Target, a DUF2812 domain-containing protein from Tissierellia: MGKRIRKILFGDLFNIEEYEEYFSEMSREGLHLQKIGRYFAYFEEGEPSYLNYRIDIVKKDEKEIKIRQYKRKGWSFVSEKDSFLIFSSPENSGFHKIL

Starting antibody Fv, with heavy (HC) and light (LC) chains each numbered sequentially: VH: EVQLQESGPSLVKPSQTLSLTCSVTGDSIFRFAVSWIRKFPGNKLEYMGYIAIYDSSTYHPSLKSRISITRDTSKNQYYLQLNSVTTEDTATYYCARGNGDYWGQGTSVTVSS VL: DIVLTQSPATLSVTPGDSVSLSCRASQSFSNRQHWYQQKSHESPRLLIKYAFLPISGIPSRFSGSGSGTDFTLSINSVETEDFGMYFCQQTLQPPWTFGGGTKLEIK

Computed backbone of the complex, before any changes:
């Protein structure tokens, strides 16, 4: 049972790519995203892990379809906020050095 | 608000290195990713690459062998270097915050003998 | 690379007309598609992010729709200030790419 940590969101959710990188880095430091609020991201402490995050923006009537599509592609649903859906997936067991 | 401004030479000779600076001013207390985009004559836009919040850089594959995007956090400046330029590198160069929500005014660069 | 195909290349209209600009992607399973406007001698301006989310301050006559591989920018009742270039962009998969643009011009 890990400690709950909250972090102030440092930008507009419209900068999704930066948040995807941020959440992945937090997971490597042992902070695993649980949900997104209006002003905060909420994490749970745990073992460091190597997760990729993907954030998608969908209309309300398309959310369930998109969640199923992501599951078929190996993504787990993490949280939703308004039009935003957040998913995670483990990186493959080996990290490939990029150079 | 945050402002970005490109600076550097307007004329560079073929085979030289093009060096541009993006100066960032404003009230952000956090780092953000910065992108470099260029617009060729004929209105074609090319995303050149960016430097992420955590100092990793990602480059367009066609430029990877001759491009470098770096930053100096103490000066709040971001740098583009493009080696071995040709006339095909003639373009207007922009820096932009993140994935393009704020753009600099652009700087025109001509590569010519 | 994900190729974005914009059509038409040029769209000639009279102010007051309503128009639609098309952007088609070679693949997609997300709405990581964006619309930019660039007027003569100006920097590009983001209009619509993630297919349908308008940027704050953008006139309500602009709207985005579509999903998957087919995306549309709609302009209801074009105003004289709207003439210029319109570009779509994808950020699904590096390298992030732009479409060839649509020129919106006065008839």

All structures and binding outcomes here are computed, not measured.

## Design 1: LC 91

Q: LC T91 hydrogen-bonds to target E17. What does mutating T to K at position 91 do to affinity?

A: It raises predicted affinity. Lysine forms a salt bridge with E17, and pairing these charges probably explains the gain. LC S30 and L92 also gain hydrogen bonds, while HC A33 and I53 lose contacts. This design becomes the template, the best so far and the basis for further mutations.

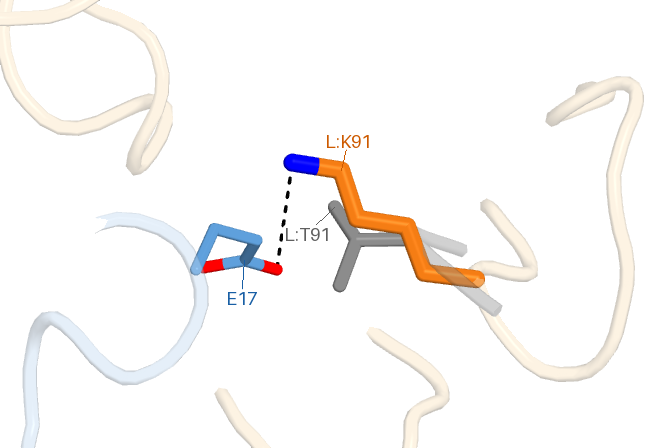
T to K at LC position 91 beside target E17, with the old side chain gray, the new one orange and the target blue. These views use one predicted model apiece and draw its polar contacts as dashes; some don't hold up in repeat predictions, and the text doesn't count them.

## Design 2: LC 32

Q: LC R32 forms salt bridges with target E17 and E20 and lies against I16 and the like-charged R54. Does R to K at position 32 lose or gain affinity?

A: It loses a great deal of predicted affinity, and no reliable binding pose emerges. Charge alone seems insufficient: arginine's broad tip may span both glutamates where lysine's cannot. The template stays.

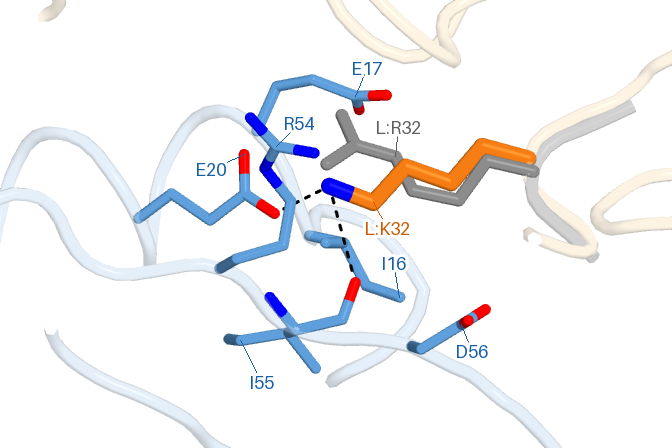
R to K at LC position 32, near target I16, E17, E20 and R54.

## Design 3: HC 33 and LC 50

Q: HC A33 grazes target E18, and LC Y50 rests on target I16 and I57. With A to L at HC position 33 and Y to M at LC position 50, does the binder become less sticky?

A: No, it is predicted to become stickier, and both mutations enter the template. Leucine packs against target E17 and E18, with a backbone hydrogen bond to E18. Methionine keeps tyrosine's partners and adds target D56. A closer fit may help at either site, but neither mutation can be credited alone.

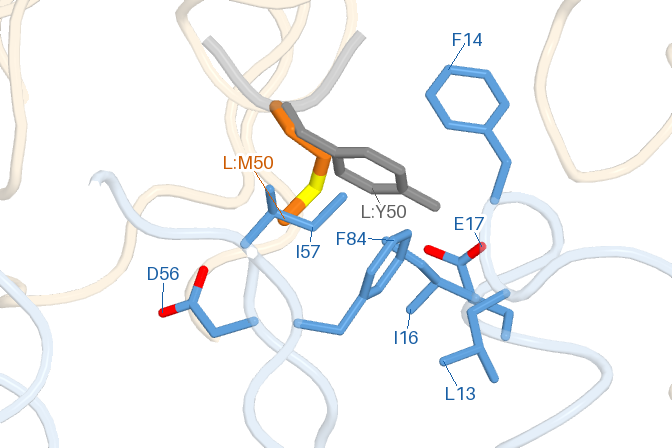
Y to M at LC position 50, near target I16, D56 and I57.

## Design 4: HC 32

Q: HC F32 only brushes target N15 and E18. Should I prioritize F to R at position 32?

A: Yes, predicted binding rises, and the mutation is carried forward. Arginine hydrogen-bonds to N15, and HC I53 gains contact with target Y22. A hydrogen-bond donor probably suits this polar patch better than a phenyl ring.

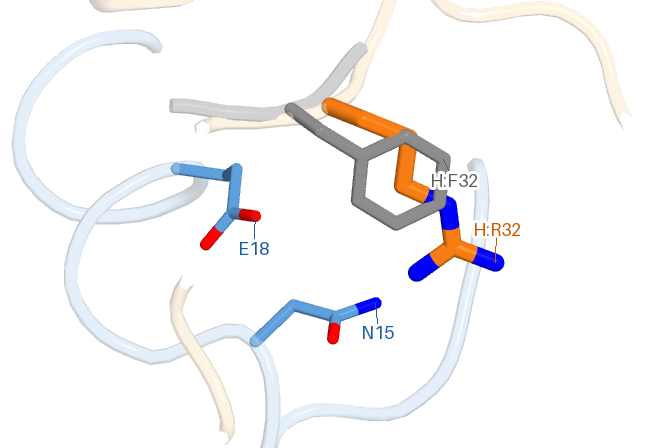
F to R at HC position 32, with target N15 and E18.

## Design 5: HC 31 and 52

Q: HC R31 leans on target F10, and HC A52 on target E21. Does combining R to V at position 31 with A to H at position 52 damage the interface?

A: Yes, modelled binding suffers, so neither is kept. Valine makes no lasting contact. Histidine hydrogen-bonds to E21, but the binder shifts and loses hydrogen bonds to target N15 and E18. Lost reach at 31, added bulk at 52, or both could be responsible.

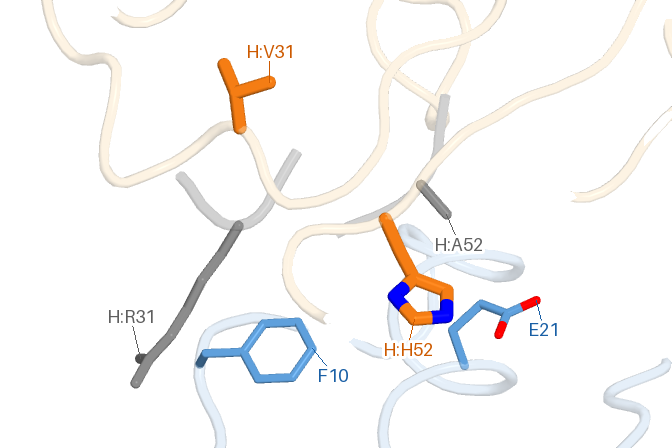
R to V at HC position 31 and A to H at HC position 52, with target F10 and E21.

## Design 6: HC 33

Q: HC L33 sits against target E18 and hydrogen-bonds to it through the backbone. What does L to K at position 33 do to affinity?

A: It sharply reduces predicted affinity, leaving no dependable pose. Despite the nearby glutamates, this spot may be too enclosed to accept a charge. The template keeps leucine.

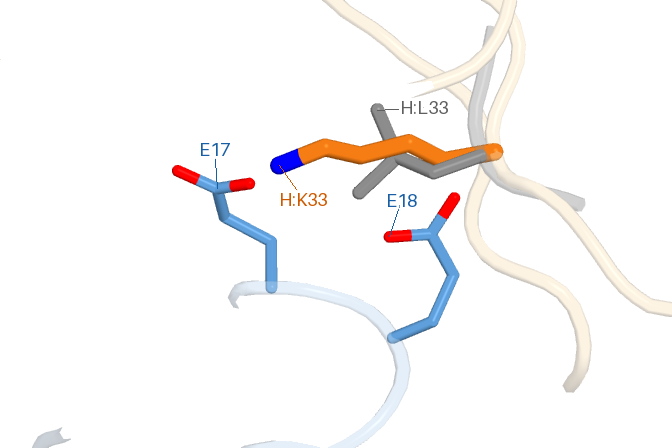
L to K at HC position 33, overlaid on the template's pose, with target E17 and E18.

## Design 7: HC 33 and LC 28

Q: HC L33 contacts target E18, and LC S28 hydrogen-bonds to the backbone of target L99. Does L to R at HC position 33, with S to L at LC position 28, lose or gain affinity?

A: It loses predicted affinity and is set aside. Arginine makes salt bridges with target E17 and E21, but the pose shifts, neighboring HC residues lose contacts, and LC L28 finds no stable partner. These costs apparently outweigh the new bridges, though each mutation's share is unknown.

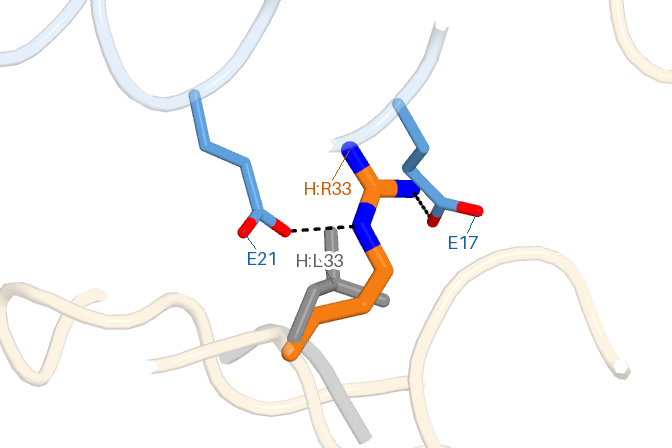
L to R at HC position 33, with the template overlaid on the new pose beside target E17 and E21.

## Design 8: HC 33 and LC 92

Q: HC L33 contacts target E18, and the backbone of LC L92 hydrogen-bonds to target R54. With L to E at HC position 33 and L to Y at LC position 92, is the binder less sticky?

A: Yes, it is predicted to be far less sticky and cannot be placed with confidence. Glutamate may be repelled by target E17 and E18, although the bulkier tyrosine could also interfere. Both leucines stay.

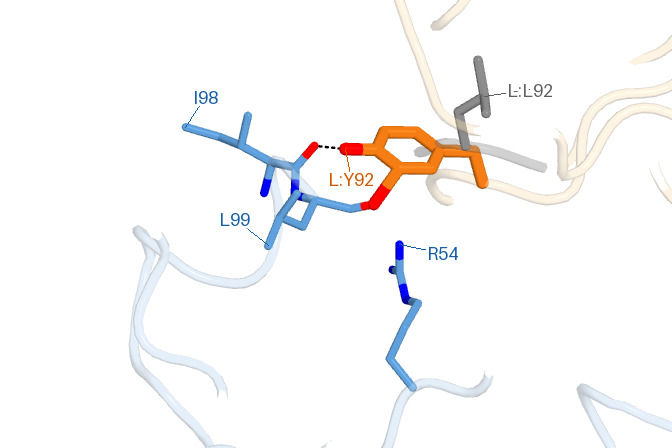
L to Y at LC position 92, with target R54, I98 and L99.

## Design 9: LC 27

Q: LC Q27 lies against target I98. Should I prioritize Q to I at position 27?

A: There is no particular reason to: predicted binding is about the same, and the template stands. Isoleucine holds no consistent contact, and LC F29 loses its backbone hydrogen bond with target L99. Those contacts appear to contribute little.

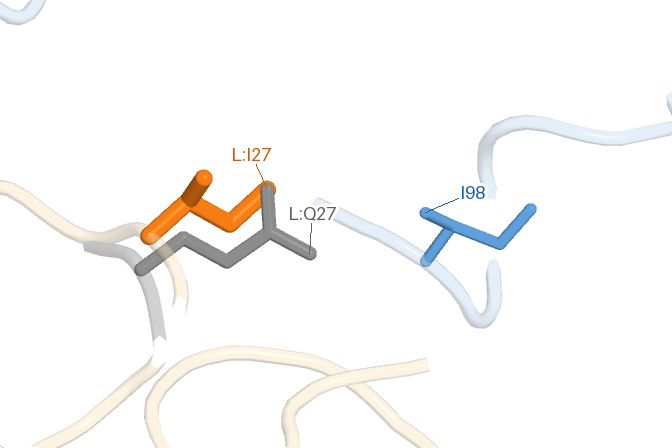
Q to I at LC position 27, with target I98.

## Design 10: HC 33

Q: HC L33 meets target E18 through packing and a backbone hydrogen bond. Does L to I at position 33 damage the interface?

A: No, binding is expected to hold at about the same level. Isoleucine preserves both interactions and also touches target E17, suggesting that either branched nonpolar side chain fits. The template retains leucine.

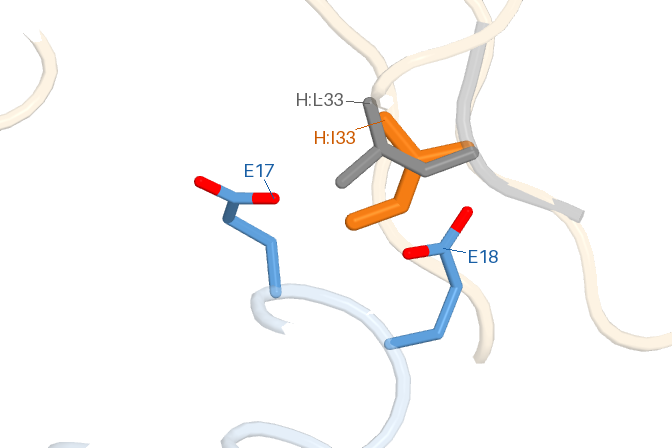
L to I at HC position 33, with target E17 and E18.

## Design 11: LC 52

Q: LC F52 covers target I57, V58 and K59. What does F to S at position 52 do to affinity?

A: It greatly reduces predicted affinity, and the pose becomes uncertain. Small, polar serine probably cannot replace the ring's broad nonpolar surface. Phenylalanine stays.

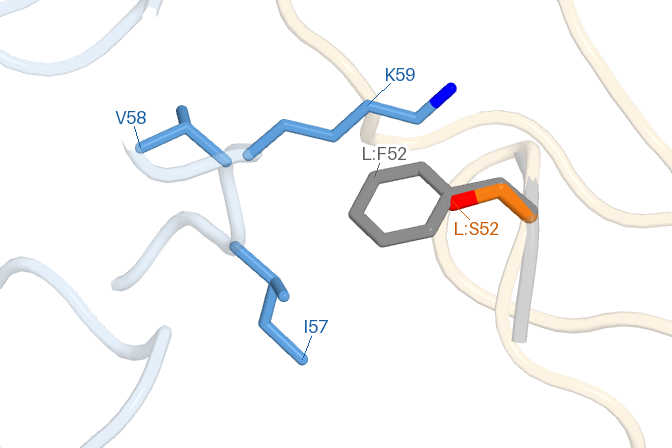
F to S at LC position 52, overlaid on the template's pose, with target I57, V58 and K59.

## Design 12: LC 50

Q: LC M50 nestles against target I16, D56 and I57. Does M to V at position 50 lose or gain affinity?

A: Neither, as predicted affinity is about level. Valine reaches only I57, and LC F29 loses its backbone hydrogen bond with target L99. Nonpolar contact with I57 may be enough here. The template keeps methionine.

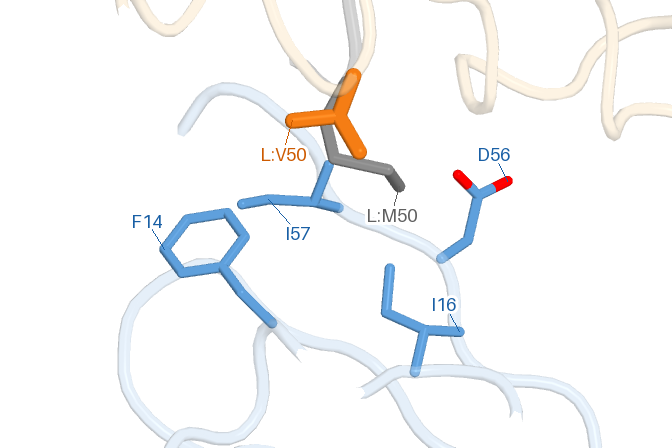
M to V at LC position 50, with target F14, I16, D56 and I57.

## Design 13: HC 56

Q: HC S56 only just reaches target E21. With S to H at position 56, does the binder become less sticky?

A: Yes, it is computed to be much less sticky, so serine stays. The binder adopts a different pose, with histidine against target F14. The ring may not fit the original arrangement, but serine's slight contact does not explain so large a loss.

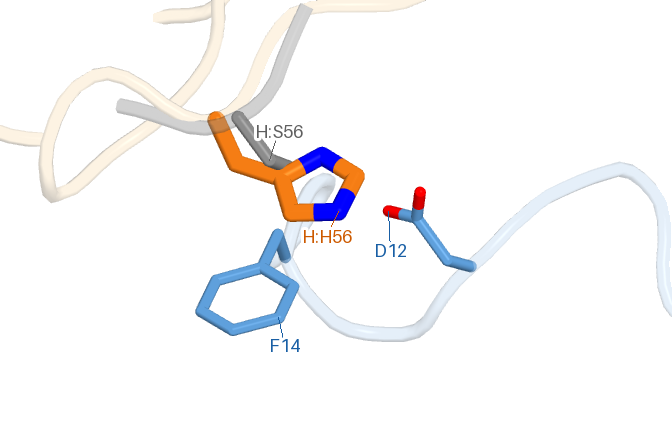
S to H at HC position 56, with the template overlaid on the new pose beside target D12 and F14.

## Design 14: HC 52

Q: HC A52 rests against target E21. Should I prioritize A to G at position 52?

A: Yes, predicted binding rises, and glycine joins the template. It hardly touches E21, and LC F52 loses contact with target I57, so the contacts do not explain the gain. Extra room or backbone freedom may help the loop settle, consistent with the poorer prediction for the design carrying histidine here.

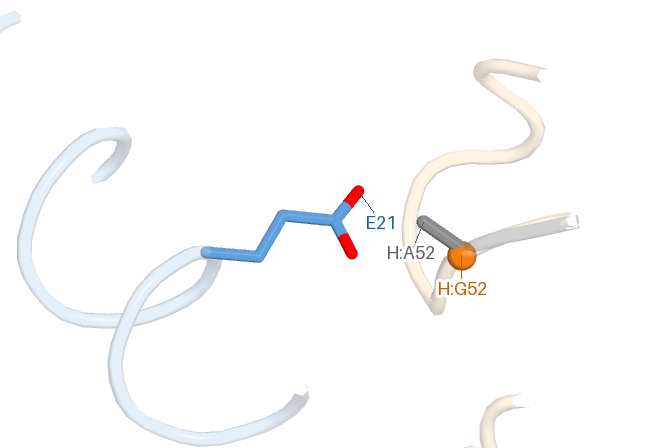
A to G at HC position 52, with target E21.

## Design 15: HC 54

Q: HC Y54 lies across target E21, Y22 and E25, and its backbone hydrogen-bonds to E21. Does Y to E at position 54 damage the interface?

A: Yes, modelled binding suffers badly, and tyrosine stays. Glutamate gains a salt bridge with target R28 but loses the E21 and Y22 contacts and sits close to the negative E25. Hydrogen bonds to target N15 and K66 also disappear. Lost packing and charge repulsion probably outweigh the new bridge.

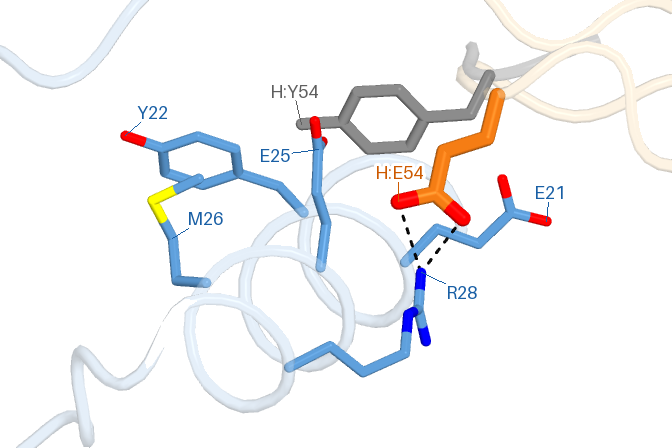
Y to E at HC position 54, near target E21, Y22, E25 and R28.

## What the predictions favor

Design 14 is the best overall, with far better predicted binding than the start: VH: EVQLQESGPSLVKPSQTLSLTCSVTGDSIFRRLVSWIRKFPGNKLEYMGYIGIYDSSTYHPSLKSRISITRDTSKNQYYLQLNSVTTEDTATYYCARGNGDYWGQGTSVTVSS VL: DIVLTQSPATLSVTPGDSVSLSCRASQSFSNRQHWYQQKSHESPRLLIKMAFLPISGIPSRFSGSGSGTDFTLSINSVETEDFGMYFCQQKLQPPWTFGGGTKLEIK

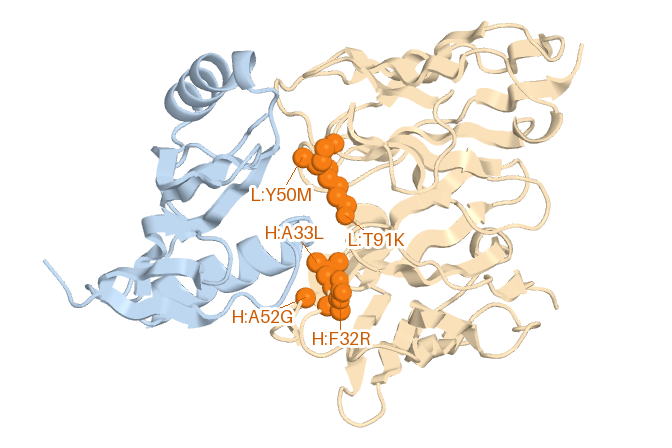
The whole final complex, with the target pale blue, the binder pale orange and side chains that differ from the start as orange spheres.

Its HC carries F to R at position 32, A to L at position 33 and A to G at position 52. Its LC carries Y to M at position 50 and T to K at position 91.

Around the target's acidic helix, the predictions favor precisely placed positive side chains: LC R32 at target E17 and E20, LC K91 at target E17, and HC R32 at target N15. Alongside these, they favor leucine or isoleucine at HC 33, glycine at HC 52 and tyrosine at HC 54. Around target I57 to K59 they favor nonpolar surface, with phenylalanine at LC 52 and methionine or valine at LC 50. LC F29, S30 and N31 add hydrogen bonds, though their side-chain preferences are untested.

The predictions argue against charge at HC 33, lysine at LC 32, histidine at HC 56, and replacing the rings at LC 52 and HC 54 with serine and glutamate, respectively. A new salt bridge seems to help only when the surrounding fit largely survives.